# Minibinder design against a Bacteroidota thioredoxin

The target is a thioredoxin from Bacteroidota.

Target sequence: MKVLRFFILGMFITGMASSCVSRATGDDEKGQQLAEAGDVEVHYFHMTRRCATCKAVEEVTREAVTTFYEGKVGFTSWNIDESDGKEKAQELGVSGQTLLIVKGNTKINLTSEAFLTALSDPDKLKQTIRERIDPLL

Starting binder: DKLRELFEEVLREMKKRPATEEAKEDFKEEVKEAARNKGISERDIGSLLAAVDANYMEYIYRAQQ

This is the structural model for those sequences.
Amino acid sequence: MKVLRFFILGMFITGMASSCVSRATGDDEKGQQLAEAGDVEVHYFHMTRRCATCKAVEEVTREAVTTFYEGKVGFTSWNIDESDGKEKAQELGVSGQTLLIVKGNTKINLTSEAFLTALSDPDKLKQTIRERIDPLL
Amino acid sequence: DKLRELFEEVLREMKKRPATEEAKEDFKEEVKEAARNKGISERDIGSLLAAVDANYMEYIYRAQQ
Repeated sequence: MKVLRFFILGMFITGMASSCVSRATGDDEKGQQLAEAGDVEVHYFHMTRRCATCKAVEEVTREAVTTFYEGKVGFTSWNIDESDGKEKAQELGVSGQTLLIVKGNTKINLTSEAFLTALSDPDKLKQTIRERIDPLL
Repeated sequence: DKLRELFEEVLREMKKRPATEEAKEDFKEEVKEAARNKGISERDIGSLLAAVDANYMEYIYRAQQ
């Protein structure tokens, strides 16, 4: 047995046509602040013993960061065997040779790309770094 | 990309191997042969082996800690 209910809407509208333009805005709202907090920092972690690939990652990364960003992005190379490098690695949650881009809570790990390209295609590594940093600025 | 994914897989396999210089050289030969069988170019194989060598060196170093 199906019970069907109809609601009859009474049309006792005593006449309010309200079409309001809720807002007259012609100003340039600069107000969509999507800016993230904090500066962009690049951290490279290496051991005391270094190979040619490891040195190339640092050299190519330092050059890219300084050339493309002129002080807007920090670059620091850390020895993880020294107390300051060990402390920084622990703070960022890394434990070995690592290339990391950091802004606030955002971390981008480029270690694999860096080790694969630093010697053979340094311009590709620089392009990769640029592609990952630019959206953060 | 295909090379980066292969490299990351190779690093997972590396950690199953002894942390020694002899095992490193044997592993690099296995990686070279596997990469050729997958059709990876000789240039990219060279890049892959350099990256593997650097990471295996770290693996050996950390095993001494």

Every structure and every effect on binding described here is a computed prediction, not a measurement.

Round 1. The binder takes E8H, A54V and M57E. In helix 1, E8 hydrogen-bonds to target S112; in helix 3, A54 rests on target T53 and F115, and M57 on target R49 and C51. With these mutations, the binder is expected to bind less tightly. The pose shifts, H8 only grazes S112, and V54 also reaches target C51 and C54. E57 forms a salt bridge with R49, which may not repay the lost methionine packing and E8 hydrogen bond.

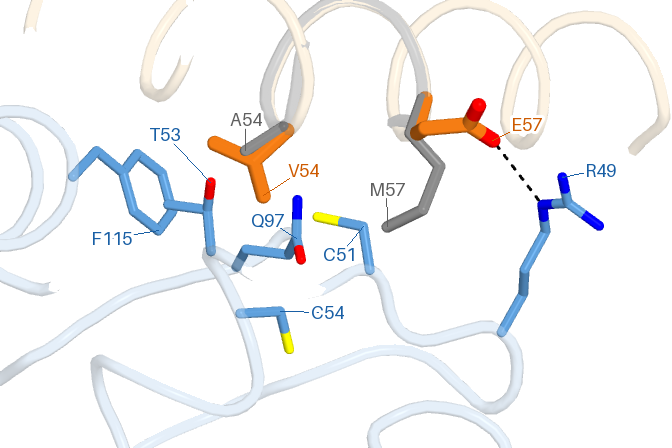
A54V and M57E near target R49, C51, T53 and F115, with the old binder laid onto the new pose; old side chains are gray, new ones orange and target residues blue. Dashes in these pictures mark polar contacts in a single prediction; the text follows the consensus of the predictions, so the two can differ.

Round 2. L3V and F7T alter helix 1 of the starting binder, where L3 lies against target L116 and F7 against target S112 and L116. The pair probably leaves the binder binding far less tightly, as predicted. No reliable pose emerges. Both side chains shrink, suggesting that L116 needs more hydrophobic cover than they provide.

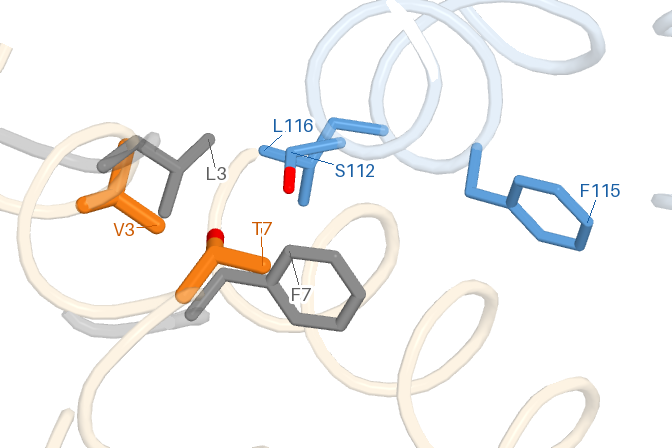
F7T and L3V near target S112, F115 and L116, with the variant laid onto the earlier pose.

Round 3. A51I, N55H and R62H all fall in helix 3. Binder A51 sits on target F115 and L116, N55 brushes F115, and R62 hydrogen-bonds to the backbone of target S95. The prediction is that this binder may well bind far less avidly. It cannot be placed with confidence, so crowding by isoleucine and loss of arginine's reach are only possible explanations.

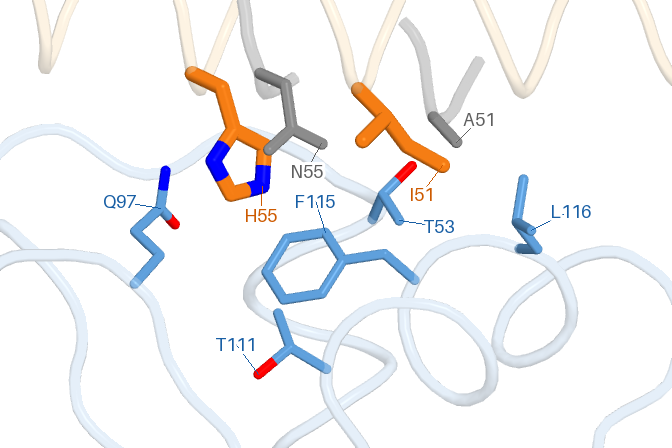
A51I and N55H near target T53, Q97, F115 and L116.

Round 4. The mutations are S47G and A50N in helix 3. Binder S47 hydrogen-bonds to target S120, and A50 barely reaches target T53. In this variant, the modelled interaction is strengthened, and it becomes the running best. Neither new residue makes more than light contact, but binder L48 now meets target L116, and binder A54 gains a backbone hydrogen bond to target Q97. Removing the serine side chain may let the helix settle closer, though the two mutations cannot be separated.

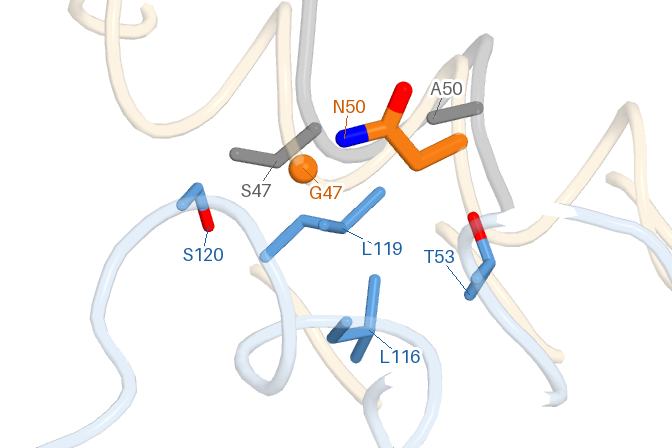
S47G and A50N near target T53, L116, L119 and S120.

Round 5. The running best takes F7T, R43Y and M57Y. F7 covers target S112 and L116, R43 in helix 3 forms a salt bridge with target D121, and M57 lies along the target loop from R49 to C51. The binder is expected to bind far less tightly. T7 hardly reaches L116, and binder L3, R4 and E8 lose contacts too. Y43 touches target S120 and D121 but has no charge to offer, while Y57 meets target M47 and R49 but leaves R50 and C51. The loosening of helix 1 plausibly contributes.

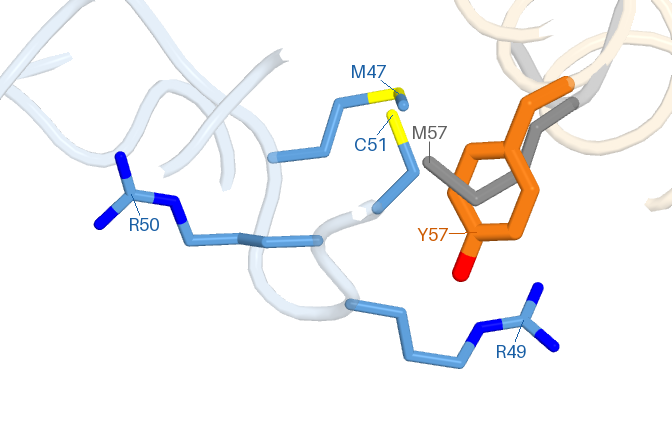
M57Y near target M47, R49, R50 and C51.

Round 6. F7H and M57F replace the binder's contacts with target S112 and L116 and with the R49 to C51 loop. The likely result is much weaker predicted binding. No dependable pose is found. Histidine may be too polar for L116, and a rigid phenyl ring may follow the loop less well than methionine.

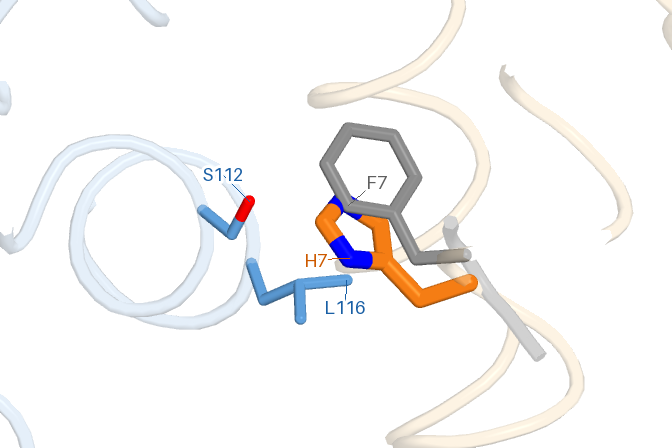
F7H near target S112 and L116, with the variant laid onto the earlier pose.

Round 7. The mutations are R4L, F7Y and R43K. Binder R4 pairs with target E113, F7 lies on target S112 and L116, and R43 pairs with target D121. This binder is predicted to bind more avidly and becomes the running best. Y7 and K43 preserve their predecessors' contacts, while L4 gives up the salt bridge and just brushes L116. Binder L3 and E8 lose contacts, but N50 gains a backbone hydrogen bond to target T53 and packing on L119, and N55 settles on target F115. Better seating of helix 3 may explain the gain, which no single mutation can claim.

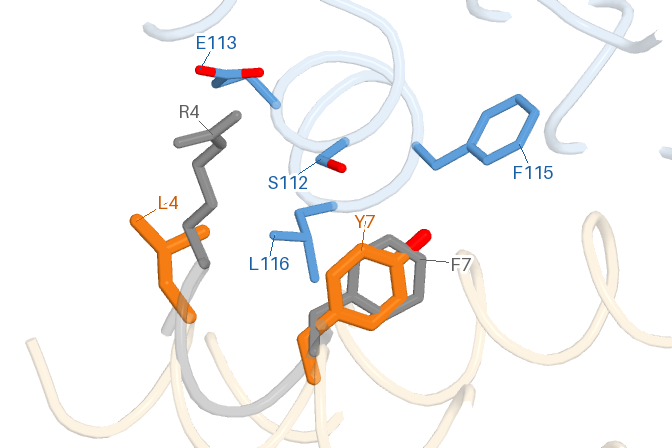
F7Y and R4L near target S112, E113, F115 and L116.

Round 8. Y7L and G47I change the binder's ring on target S112 and L116 and the glycine that skims target F115, L116 and S120. The computed interaction is greatly weakened. L7 keeps the same partners and I47 presses on L116 and S120, but the pose shifts. Binder K43 loses target D121, and binder N50 loses T53 and L119. Bulk at position 47 may prop this end of helix 3 away from the target.

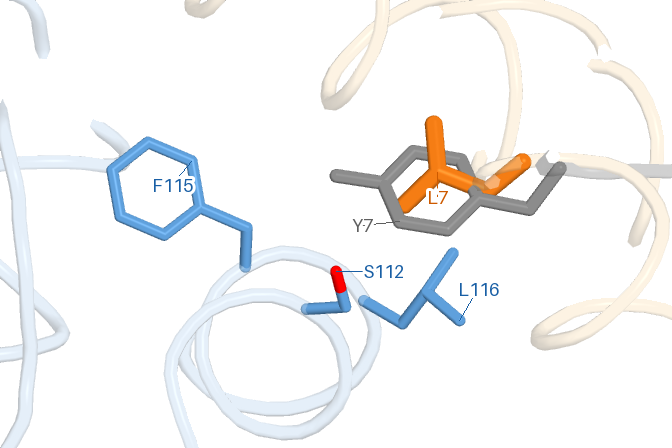
Y7L near target S112, F115 and L116.

Round 9. The running best takes A51W, A54T and E58Y. Binder A51 and A54 nestle against target F115, L116 and T53, while E58 rests on target M47, G96 and Q97, hydrogen-bonding to both the backbone and side chain of Q97. Binding is expected to be far weaker. The variant has no convincing pose. Three larger residues probably overfill this close-fitting face, and tyrosine is unlikely to reproduce glutamate's hydrogen bonds.

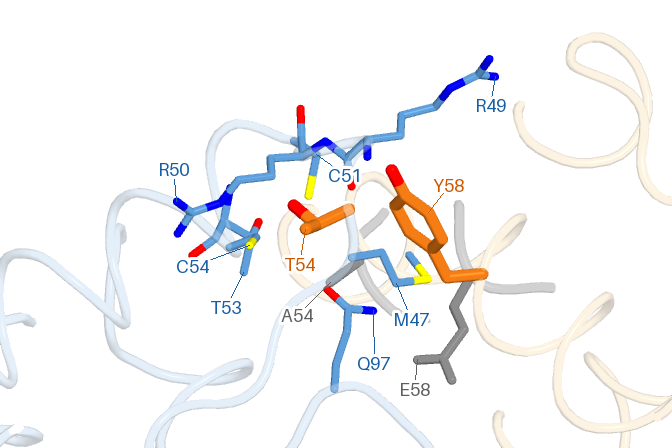
E58Y and A54T near target M47, C51, T53 and Q97, with the variant laid onto the earlier pose.

Round 10. The mutations are Y7M and A54V. Y7 covers target S112 and L116; A54 touches target T53 and F115 and bonds to Q97 through its backbone. Together they probably leave the binder with looser predicted binding. Both new residues keep those contacts, V54 adds target C51, and binder L3 and L4 gain packing. The contacts do not explain the decline.

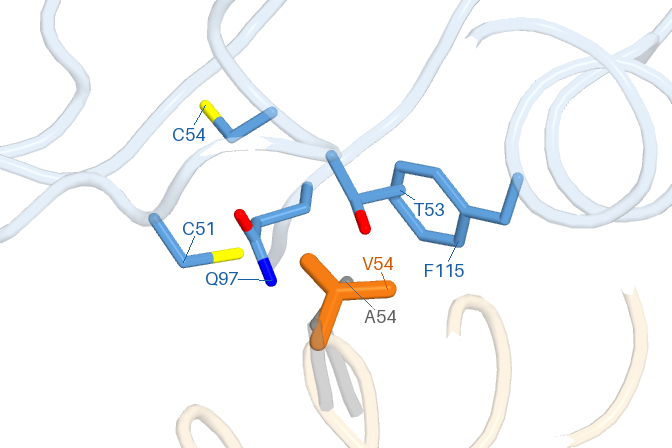
A54V near target C51, T53, Q97 and F115.

Round 11. K43L and N50V replace the binder's salt bridge to target D121 and its contacts with target T53 and L119. In the prediction, the binder may well bind far less avidly. The pose moves, with L43 on target L116 and V50 on F115, and binder A54 loses target T53 and Q97. The polar residues seem to position helix 3 in a way these hydrophobic replacements do not.

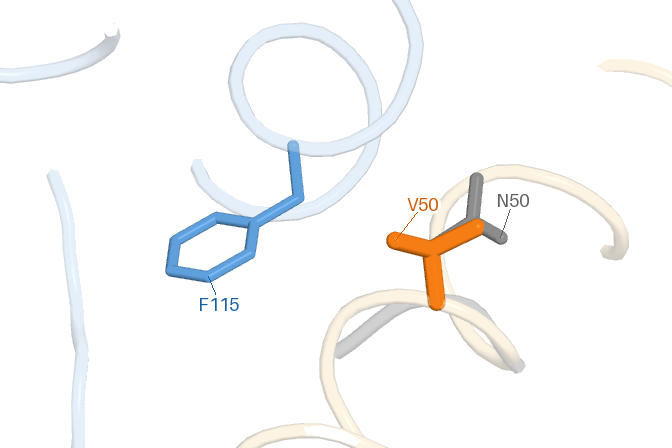
N50V near target F115, with the old binder laid onto the new pose.

Round 12. The running best takes Y7Q, A54S and M57F. Y7 lies on target S112 and L116, A54 on target T53 and F115, and M57 across target M47, R49, R50 and C51. The modelled interaction is weakened. Q7 hydrogen-bonds to the S112 backbone and S54 to target Q97, but F57 misses C51, binder A51 leaves L116, and binder N55 leaves F115. The new hydrogen bonds apparently do not offset the lost packing.

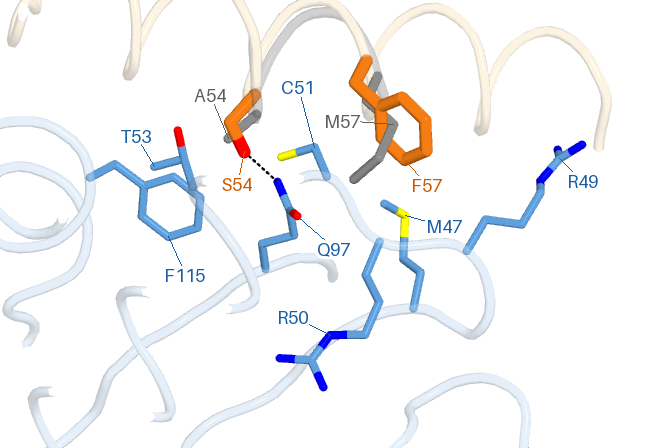
A54S and M57F near target M47, R49, C51, T53, Q97 and F115.

Round 13. The mutations are Y7F, D53N and E58S. Y7 covers target S112 and L116, binder D53 in helix 3 grazes target C51 and T53, and E58 bonds to target Q97. The binder is expected to bind less tightly. F7 keeps the same partners, but N53 makes no lasting contact and S58 barely reaches target M47 and Q97. The pose shifts and binder A54 also loses its bond to Q97, suggesting that serine is too short to secure that loop.

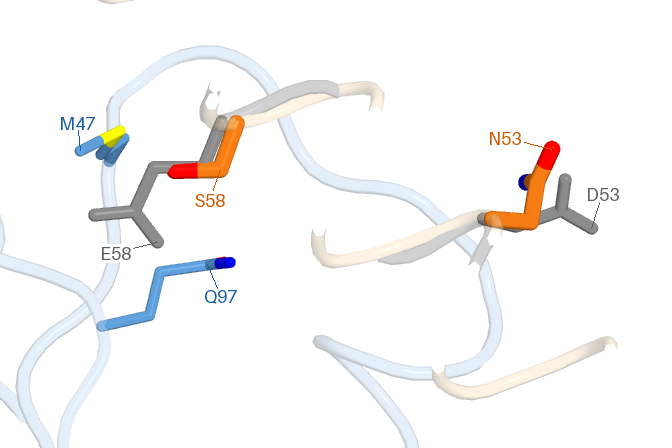
E58S and D53N near target M47 and Q97, with the old binder laid onto the new pose.

Round 14. G47D, A51I and M57E run along helix 3. Binder G47 and A51 face target F115 and L116, and M57 spans target M47 and R49 to C51. The trio likely leaves predicted binding far weaker. The binder adopts a different pose, with I51 on L116 but off F115, and D47 and E57 only brushing target S120 and R49. Added bulk and charge probably disrupt the close fit.

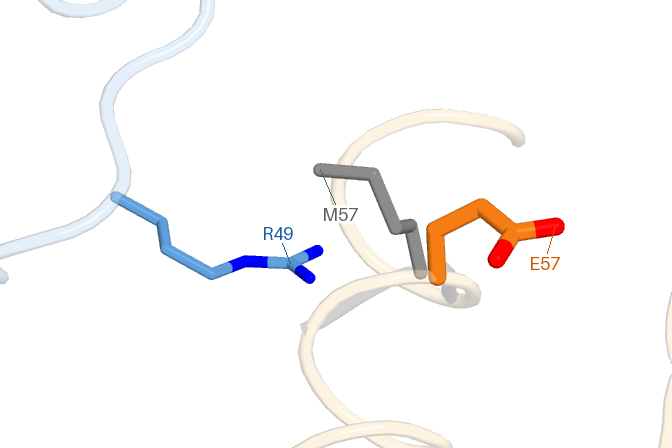
M57E near target R49, with the old binder laid onto the new pose.

Round 15. The running best takes G47P, A54N and E58D. Binder G47 skims target F115, L116 and S120, A54 touches target T53, F115 and Q97, and E58 bonds twice to Q97. This binder is predicted to bind far less avidly. P47 meets S120, and N54 gains target C51 but loses F115 and Q97. The shorter D58 pairs with target R49 but drops the bond to the Q97 backbone. Binder K43 and N50 lose their contacts too, perhaps because proline distorts the helix.

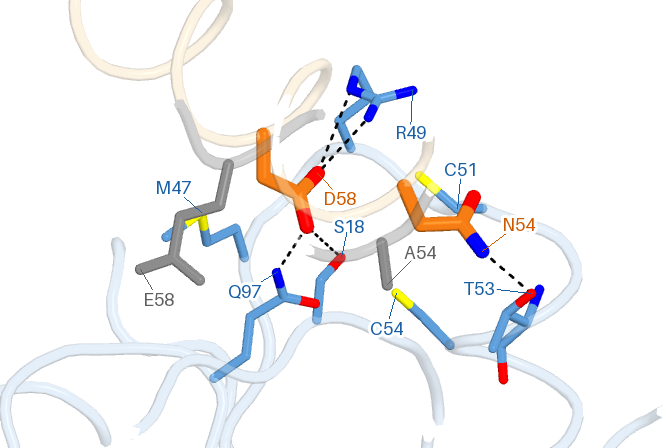
A54N and E58D near target M47, R49, C51, T53 and Q97.

Round 16. The mutations are Y7F, L48I and R62L. Y7 rests on target S112 and L116, L48 in helix 3 now only grazes L116, and R62 bonds to the target S95 backbone. The computed interaction is greatly weakened. No trustworthy pose results. Since F7 is compatible with a pose in earlier designs, suspicion falls more on the branching of I48 or on L62, whose side chain cannot hydrogen-bond.

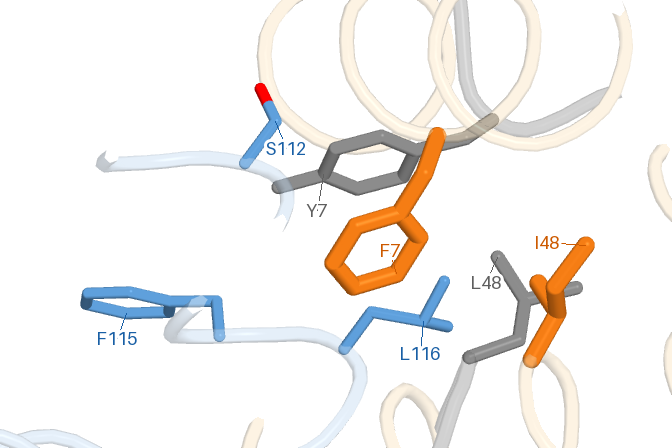
Y7F and L48I near target S112, F115 and L116.

Round 17. Y7S, K43Y and A54V alter the binder's cover on target S112 and L116, its salt bridge to target D121, and its fit against target T53 and F115. The binder is expected to bind far less tightly. Its placement is unresolved. Valine at 54 permits a pose in rounds 1 and 10, so losing the ring and the charge together is the likelier cause.

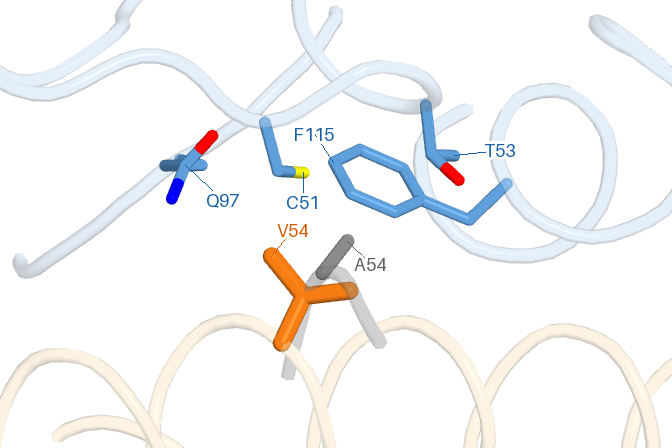
A54V near target C51, T53, Q97 and F115.

The best design overall comes from round 7 and carries R4L, F7Y, R43K, S47G and A50N. It has a confidently modelled interface and is predicted to bind far more tightly than the starting binder.

Final binder: DKLLELYEEVLREMKKRPATEEAKEDFKEEVKEAARNKGISEKDIGGLLNAVDANYMEYIYRAQQ

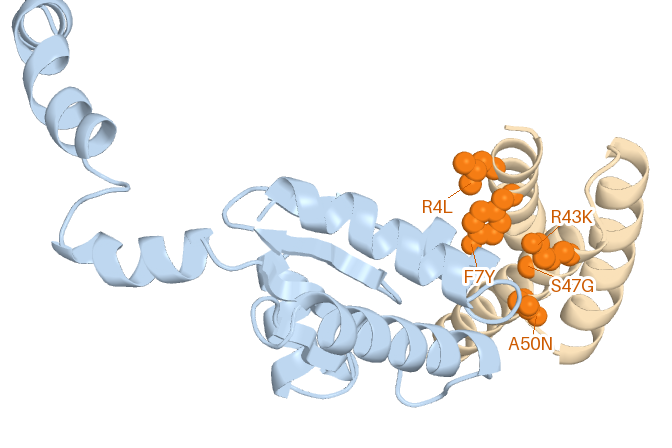
The final complex, with the target pale blue, the binder pale orange and the side chains that differ from the start as orange spheres.

The predictions favor a binder that lays helix 3 closely against the target, with helix 1 supplying an aromatic residue, tyrosine or phenylalanine, at position 7 over target S112 and L116. Because mutations always come in groups, each preference is an inference. The close fit appears to need small residues: glycine at binder position 47, and alanines at 51 and 54 against target F115, L116 and T53. Binder N50 adds contact with target T53 and L119, and N55 with F115.

Toward the target's loops, the predictions favor a positive charge at binder position 43 for target D121, a flexible methionine at 57 across target M47 and R49 to C51, and a glutamate at 58 long enough to bond twice to target Q97. Binder R62 reaches the target S95 backbone, and Y61, never varied, packs on target M47 and hydrogen-bonds to D81. The salt bridge to target E113 seems dispensable. The predictions argue against bulk at binder positions 47, 51 and 54, small or polar replacements for the ring at 7, removing the charge at 43, and trading established packing or hydrogen bonds for a salt bridge to target R49.